Scientist: The site on the transcriptional regulator MraZ, from an Anaerolineaceae bacterium, mixes exposed aromatic and aliphatic side chains with charges of both signs. A binder has to cover the greasy parts without stranding the polar ones.

The target sequence: MFCGRYKHNIDAKGRMTVPSIYRDNTPGNVVFVTIGFDGNLVAYSRSGFEVFAQAIIAKSFTDPRVRKFKRKFLGYSAELNYDTAGRILIPAYLREFANIEDQVVIVGVGDSFEIWSPEELAKIEEDSADSEANQDYWSELDLSTRGN

The starting minibinder: SNDDILEILVNLVKASEEYGVSISLLISLIKFVLLYFFLYEGEESGMSEEQLQEMIQEMSEKLKEADKQGKSYEDMAKLVTEVFKKHIRKAQQ

Here is the predicted structure of the unmutated complex.
């Protein structure tokens, strides 16, 4: 279970701290990170990632969209080990994809967690409110104050 | 094809049994696959975003209830198949 919202700096090499309670839910000191739908990254435990990977690797599929999905999702995936300080090194290609520079916001979303540029997260939360503008009960809970 | 997408969904159910993952993780992976193929890569699918959300909602609800009732993963795969085909047929009308 991954819950909460955390704001961390990224060091000059691209390392970010993963909250200790999240590390308890990623046995083997490893997390699998790949691209998300919103210009973000998504992180899975080994078992979560392997369920996903096995489902799409198990058979040769004829649909070009499935081949594109495999190339994009698996091709962008990184197996990242925690260092002794509980940090992961986010590869440059993932940081570039997500526009991550010197800070991240980590968002627990239940069975996985998301890694965001603070700026991109703010844009998505503002833009997604445009059609249901100004009064989504959830948008009133702005969690940026918890990231401190 | 939609048959390939359905096969991926059924494979998620089978792999979830093999790896012993939670029903909530299975549902989240199903949502991920459906969103990818019908929203982000699916302009040719004929399924509106509203129709997609209806399918996801029904599939999620039925899987949660099946888990609560202790249904087998084979039964869950049948549910996934039934819901998927129902909503694909509905969207093609």
């Amino acid at each position: 279970m991954f819950c909460g919202r955390y704001k961390h700096n990224i060091d000059a090499k691209g390392r970010m701290t993963v909250p200790s309670i999240y590390r308890d839910n990623t046995p083997g000191n490893v997390v699998f990170v790949t691209i998300g739908f919103d210009g973000n990254l998504v992180a899975y435990s080994r078992s979560g990632f392997e369920v996903f990977a096995q489902a799409i690797i198990a058979k040769s599929f004829t649909d070009p969209r499935v081949r594109k999905f495999k190339r994009k999702f698996l091709g962008y995936s990184a197996e990242l080990n925690y260092d002794t300080a509980g940090r992961i090194l986010i590869p440059a290609y993932l940081r570039e994809f997500a526009n991550i520079e010197d800070q991240v916001v980590i968002v627990g979303v239940g069975d996985s967690f998301e890694i965001w540029s603070p700026e991109e997260l703010a844009k998505i939360e503002e833009d997604s409110a445009d059609s249901e503008a100004n009064q989504d009960y959830w948008s009133e809970l702005d969690l940026s104050t918890r990231g401190n | 094809s939609n048959d390939d997408i359905l096969e991926i969904l059924v494979n998620l159910v089978k792999a979830s049994e093999e790896y012993g993952v939670s029903i909530s993780l299975l549902i989240s992976l199903i949502k991920f696959v459906l969103l990818y193929f019908f929203l982000y890569e699916g302009e040719e699918s004929g399924m509106s975003e509203e129709q997609l959300q209806e399918m996801i909602q029904e599939m999620s609800e039925k899987l949660k209830e099946a888990d609560k009732q202790g249904k087998s993963y084979e039964d869950m795969a049948k549910l996934v198949t039934e819901v998927f085909k129902k909503h694909i047929r509905k969207a093609q009308q």

Colleague: Every structure and outcome here is a computed prediction, untested by experiment. The binder meets the site mainly through its first two helices, and it is our initial baseline.

Scientist: Take L12F/E18P/S28D. Binder L12 rests against target V51, F52 and A55, E18 hydrogen-bonds to target Q54, and S28 grazes target D111.

Colleague: This is predicted to be severely damaging. F12 shifts to target A55, I56 and F69, D28 hydrogen-bonds to target Y44, and P18 loses contact. Proline lacks the backbone NH a helix uses, so it may disturb helix 1.

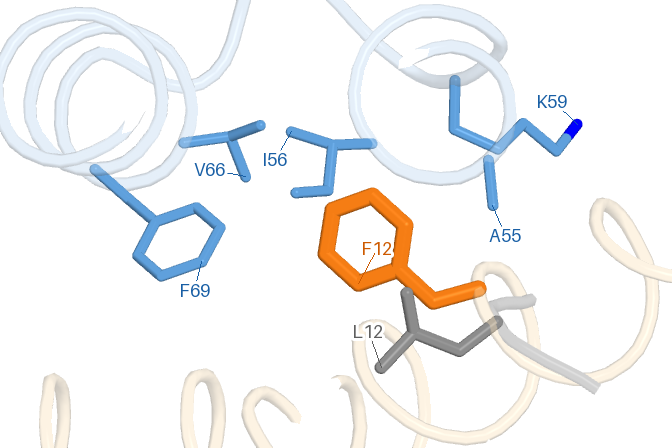
L12F near target A55, I56 and F69, with the old binder laid onto the new pose; old side chain gray, new orange, target residues blue. The close-ups each come from a single predicted structure, whose polar contacts are dashed; some don't hold up in repeat predictions, and the text doesn't count them.

Scientist: What about N11H/L25F/F37Q? Binder N11 hydrogen-bonds to target A55's backbone, L25 meets target D111, and the binder's F37 lies against target R65, V66 and F69.

Colleague: The prediction is damaging. F25 adds target Y44 and G48, but H11 and F25 lose their predecessors' hydrogen bonds, and Q37 only brushes the old ring's partners. Losing that nonpolar cover may contribute.

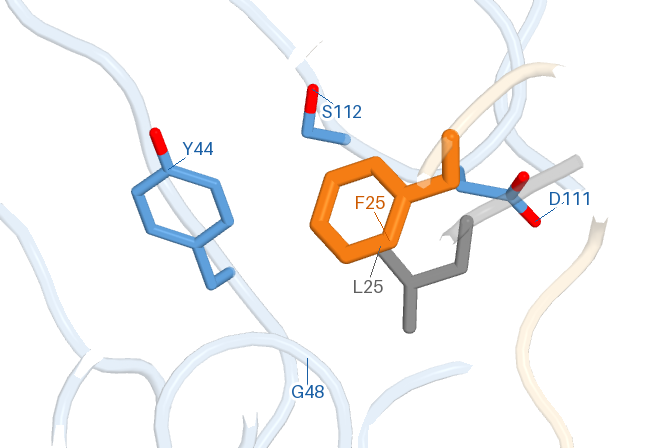
L25F beside target Y44, G48 and D111.

Scientist: L12A/E18H/F32H changes binder L12 and E18 again, plus F32, which sits among target F37, F52, F69 and F73.

Colleague: It is predicted to be very damaging. A12 hardly reaches the target, H18 loses Q54, and H32 hydrogen-bonds to target Y44 but leaves F69 and F73. Smaller, less greasy side chains probably underfill this patch.

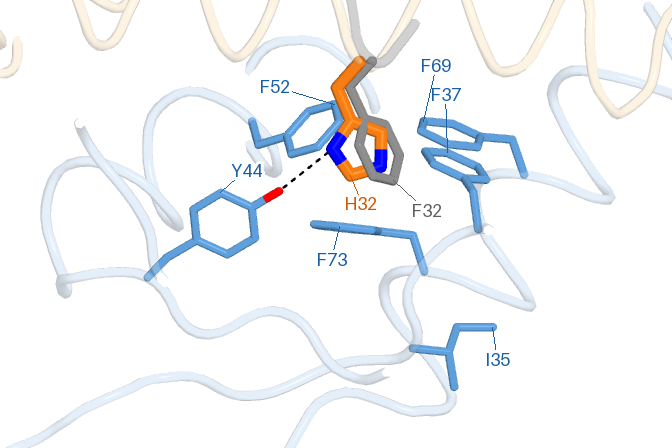
F32H among target F37, Y44, F52, F69 and F73.

Scientist: And Y19F/Y36R/Y40F? Binder Y19 contacts target E50 and V51 and hydrogen-bonds to Q54. Binder Y36 and Y40 both touch target F37, and Y36 also reaches F69.

Colleague: Severely damaging, by prediction, with no reliable placement of the binder. New contacts are unknown, though putting arginine among aromatic rings is a plausible cost.

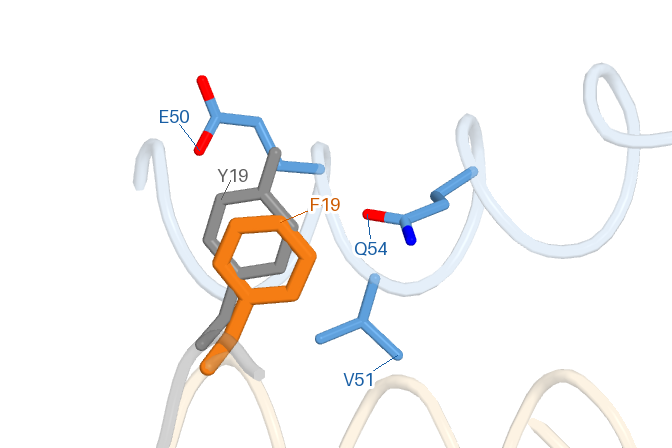
Y19F with target E50, V51 and Q54.

Scientist: In I5T/Y19R/F37H, binder I5 only skims target R65, while Y19 and F37 start from the contacts already described.

Colleague: This too is predicted to be very damaging, and the binding arrangement is uncertain. Two nonpolar side chains turn more polar, but no contacts are available to explain the result.

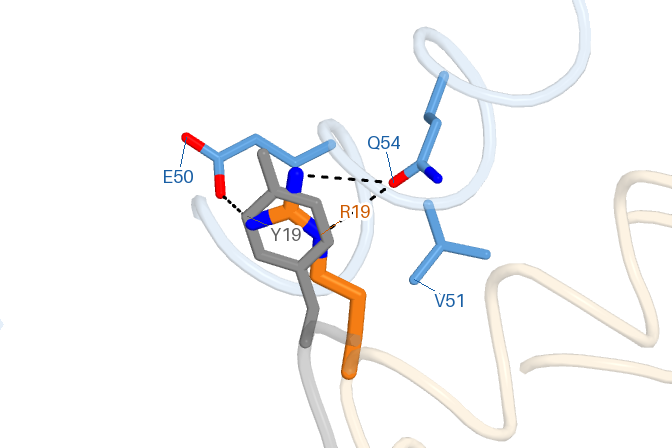
Y19R with target E50, V51 and Q54.

Scientist: Consider D4E/L35Q/E44D. Binder D4 touches target F61 and hydrogen-bonds to T62 and the backbone of the like-charged D63. Binder L35 touches target F37, and E44 has no steady partner.

Colleague: The candidate is predicted to be advantageous, and all three substitutions enter the baseline. E4 keeps the hydrogen bonds and lies closer against target T62, Q35 only grazes target F37, and D44 stays unengaged. Glutamate's extra reach may suit that loop, but its effect isn't isolated.

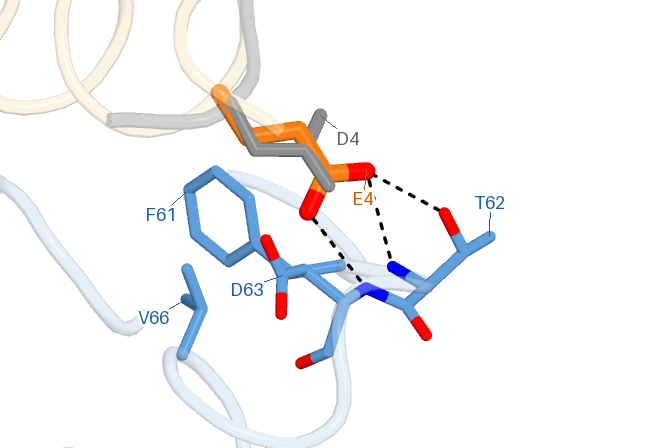
D4E beside target F61, T62 and D63.

Scientist: How does Y40D/E41Y/E50K fare? Binder Y40 leans on target F37, E41 forms a salt bridge with target K68, and the binder's E50 makes no lasting contact.

Colleague: It is predicted to be damaging. D40 scarcely meets target F37, and neither Y41 nor K50 finds a partner. Giving up both a ring contact and an ion pair is the likely cost.

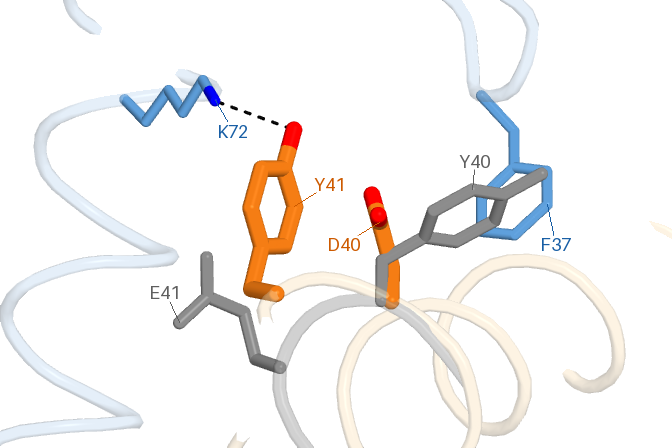
E41Y and Y40D near target F37 and K72, with the old binder laid onto the new pose.

Scientist: Then S1G/Y19K/Q57A. Binder S1 hydrogen-bonds through its backbone to target D63, Y19 lies along target E50, V51 and Q54, and Q57 is unengaged.

Colleague: This one is predicted to be advantageous, so the baseline takes all three. G1 keeps the backbone bond and A57 remains unengaged. K19 still touches target V51 and forms a salt bridge with E50. That pairing may help, although arginine here belonged to a candidate that fared badly, so charge alone guarantees nothing.

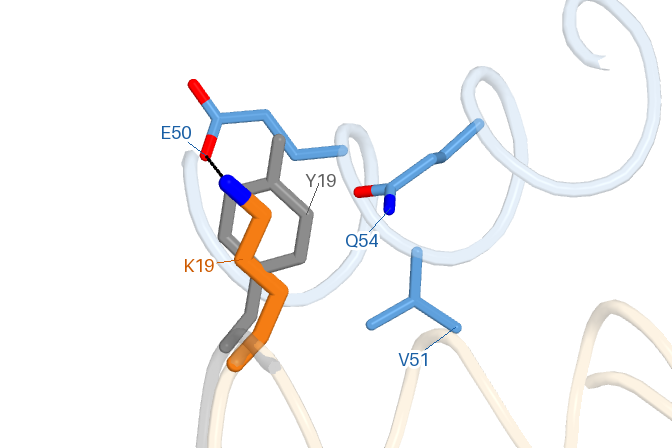
Y19K with target E50, V51 and Q54.

Scientist: What of L12K/L25K/L29Y? In this baseline, binder L12 contacts target V51 and A55, L25 contacts G48 and D111, and L29 contacts Y44, V51 and F52.

Colleague: The predicted effect is severely damaging, and no dependable complex emerges. Burying lysine where leucine covered nonpolar surface would be costly, which may be the trouble.

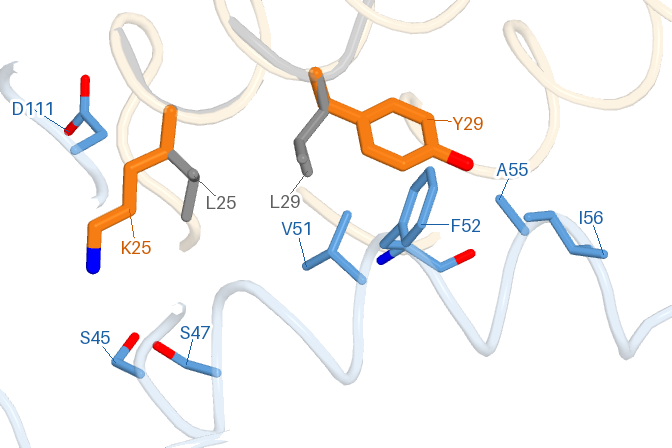
L29Y and L25K near target V51, F52 and D111, with the variant laid onto the earlier design's pose.

Scientist: S28Q/L29F/Y40D replaces that same binder L29, along with S28 at the edge of target D111 and Y40 on target F37.

Colleague: It comes out as damaging in the prediction. Q28 hydrogen-bonds to target S112 and F29 adds G48, but D40 loses target F37, and binder I8 slips off target V66. The larger ring may disturb neighboring packing.

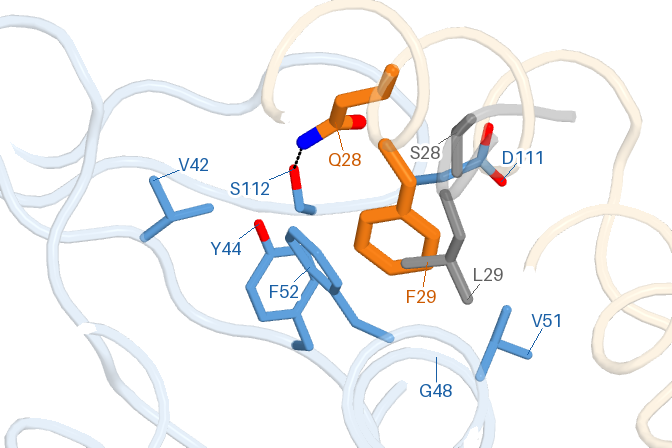
L29F and S28Q near target Y44, G48, F52 and S112.

Scientist: And L12F/L29Y/E41Y, replacing both binder leucines on target V51 and the glutamate paired with target K68?

Colleague: That is predicted to be highly damaging. F12 trades target V51 for F52, Y29 hydrogen-bonds to target G48's backbone, and Y41 loses the salt bridge. Binder A15, E18 and V21 also shed contacts, suggesting that the rings displace helix 1.

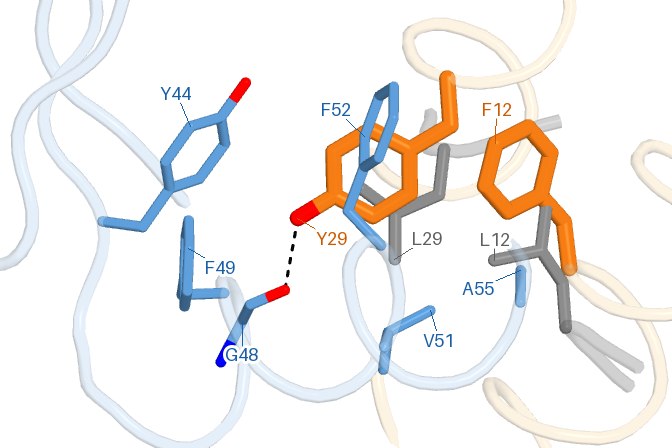
L29Y and L12F around target G48, V51, F52 and A55.

Scientist: Take E7K/E18M/V21I. Binder E7 touches target F61 and pairs with K59, E18 hydrogen-bonds to target Q54, and V21 touches target S47 and V51.

Colleague: These are predicted to be tolerated, with essentially no change, so the baseline stays. K7 still lies against target K59 and F61, I21 keeps valine's partners, and M18 only brushes Q54. The lost salt bridge and hydrogen bond therefore seem dispensable.

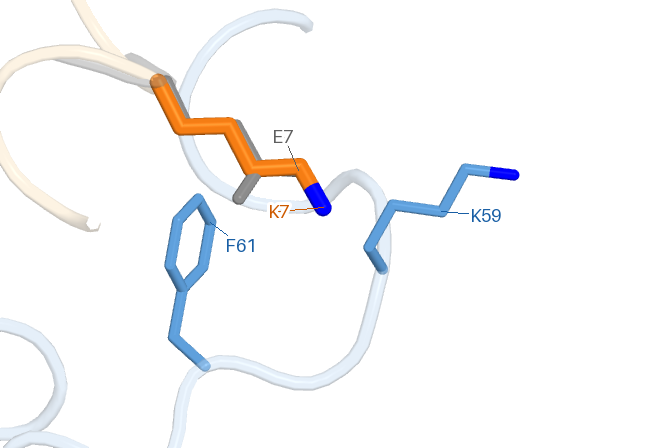
E7K beside target K59 and F61.

Scientist: What about A15M/L25V/Y40F? Binder A15 faces target V51 and Q54, L25 meets target G48 and D111, and Y40 touches target F37.

Colleague: Together they are predicted to be damaging. M15 adds target A55, V25 loses G48, and F40 keeps its partner. Binder E18 loses its hydrogen bond, perhaps a sign of crowding by methionine.

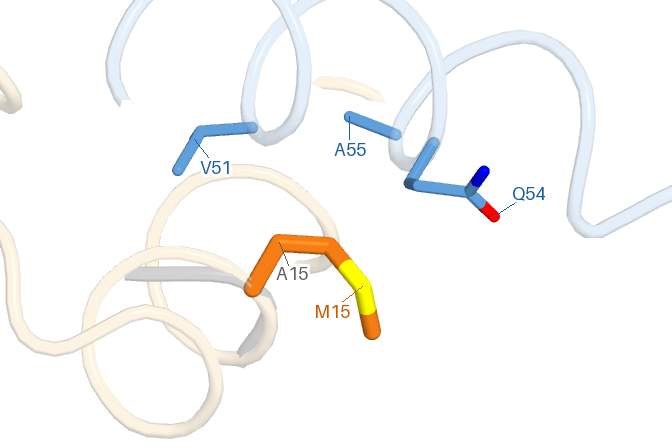
A15M against target V51, Q54 and A55.

Scientist: E4D/A15Q/L29Q alters binder E4, hydrogen-bonded to target T62 and D63, plus A15 and L29, which both touch target V51.

Colleague: Damaging is the prediction. D4 loses those bonds, although aspartate made them in the starting design. Q15 keeps alanine's partners, while Q29 leaves target Y44 and hydrogen-bonds to G48's backbone. An amide probably suits that greasy surface less than leucine does.

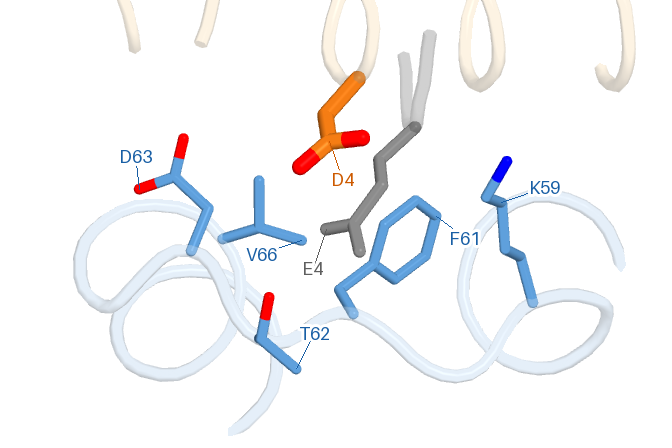
E4D beside target F61, T62 and D63.

Scientist: And L12V/L29E/Q35M? That changes the same pair of binder leucines over target V51, and Q35, which now rests on target F37.

Colleague: This is predicted to be damaging. V12 loses target A55, E29 loses Y44, and M35 has no steady contact. A carboxylate against target V51 and F52 probably pays for shedding its water.

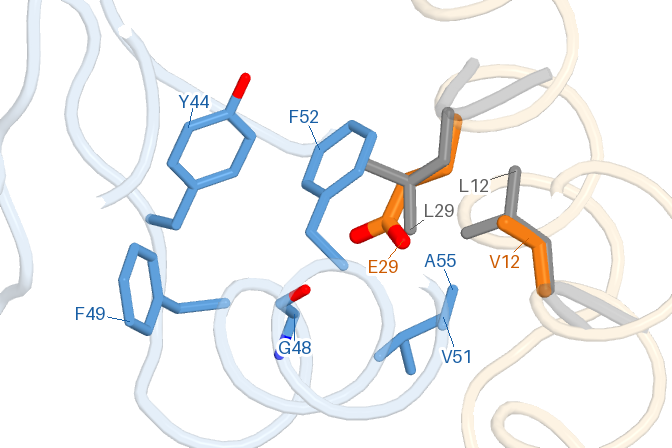
L29E and L12V near target Y44, V51, F52 and A55.

Scientist: In E7R/Y40F/E41K, binder E7 and E41 start out paired with target K59 and K68, and Y40 sits on target F37.

Colleague: The set is predicted to be damaging. R7 keeps target F61 and hydrogen-bonds to S60's backbone, F40 keeps its contact, and K41 hardly meets K68. Since a charge reversal at 7 was tolerated earlier, the broken pair at 41 is the likelier cost.

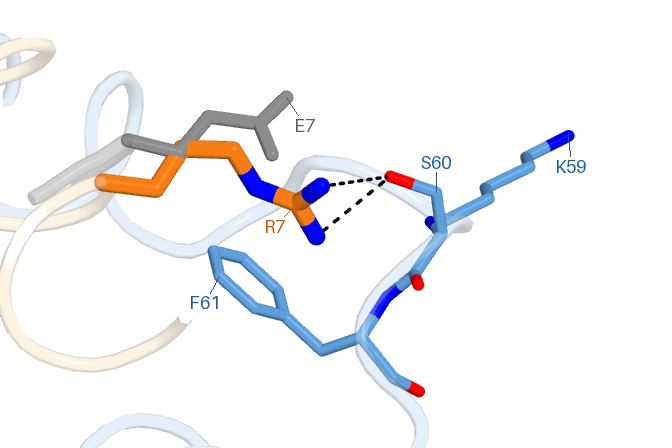
E7R near target K59, S60 and F61.

Scientist: How about E7I/L12F/E18S? The binder's old partners are target K59 and F61, then V51 and A55, then Q54.

Colleague: The predicted outcome is damaging. I7 keeps its neighbors without the salt bridge, F12 adds target F52, and S18 loses the hydrogen bond. Those polar losses were tolerated before, so suspicion falls on phenylalanine's bulk.

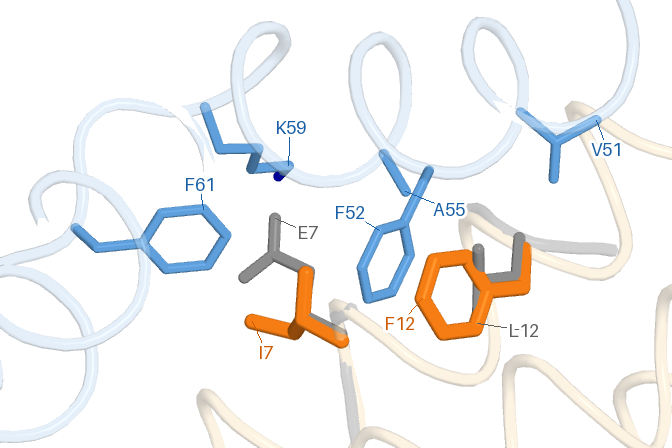
L12F and E7I near target V51, F52, A55, K59 and F61.

Scientist: Consider E7R/S16D/K19D. Binder E7 pairs with target K59, S16 skims target V51, and K19 pairs with target E50.

Colleague: This is predicted to be severely damaging. R7 again bonds to target S60's backbone, D16 stays marginal, and D19 puts negative charge beside target E50. Turning attraction into repulsion probably contributes.

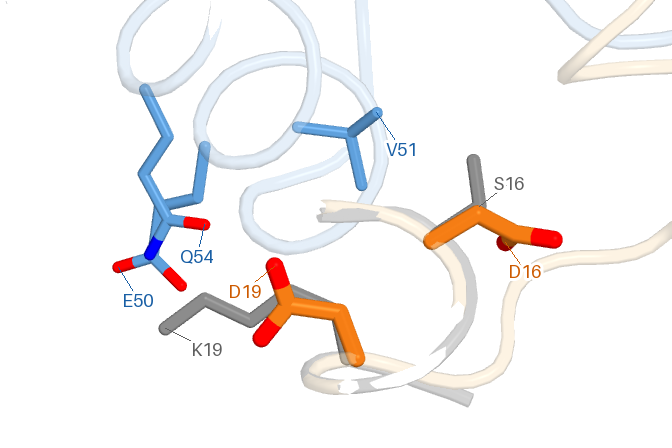
K19D and S16D near target E50, V51 and Q54.

Scientist: Which design comes out best overall?

Colleague: The baseline carrying S1G/D4E/Y19K/L35Q/E44D/Q57A. It is predicted to improve on the start, and its interface is modelled with confidence.

Its sequence: GNDEILEILVNLVKASEEKGVSISLLISLIKFVLQYFFLYEGEDSGMSEEQLQEMIAEMSEKLKEADKQGKSYEDMAKLVTEVFKKHIRKAQQ

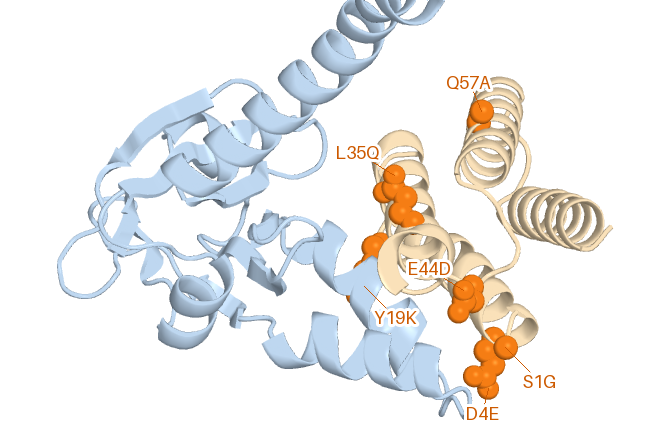
The whole final complex, with the target pale blue, the binder pale orange and side chains that differ from the start as orange spheres.

Scientist: So what does this target want from a binder?

Colleague: Substitutions came in groups, so individual roles are inferred. The predictions favor a nonpolar center, with binder leucines 12 and 29 over target V51, leucine at 25, and a small residue at 15. They favor aromatics at binder 32, 36, 37 and 40 against the patch formed by target F37, F52, F69 and F73.

At the rim, they favor binder E4 hydrogen-bonded to target T62 and D63, K19 paired with target E50, and E41 paired with target K68. Binder positions 7, 18 and 21 allow some variation. The things to avoid are rings, shorter side chains or polar groups at 12 and 29, lost aromatic cover, proline within helix 1, and negative charge facing target E50.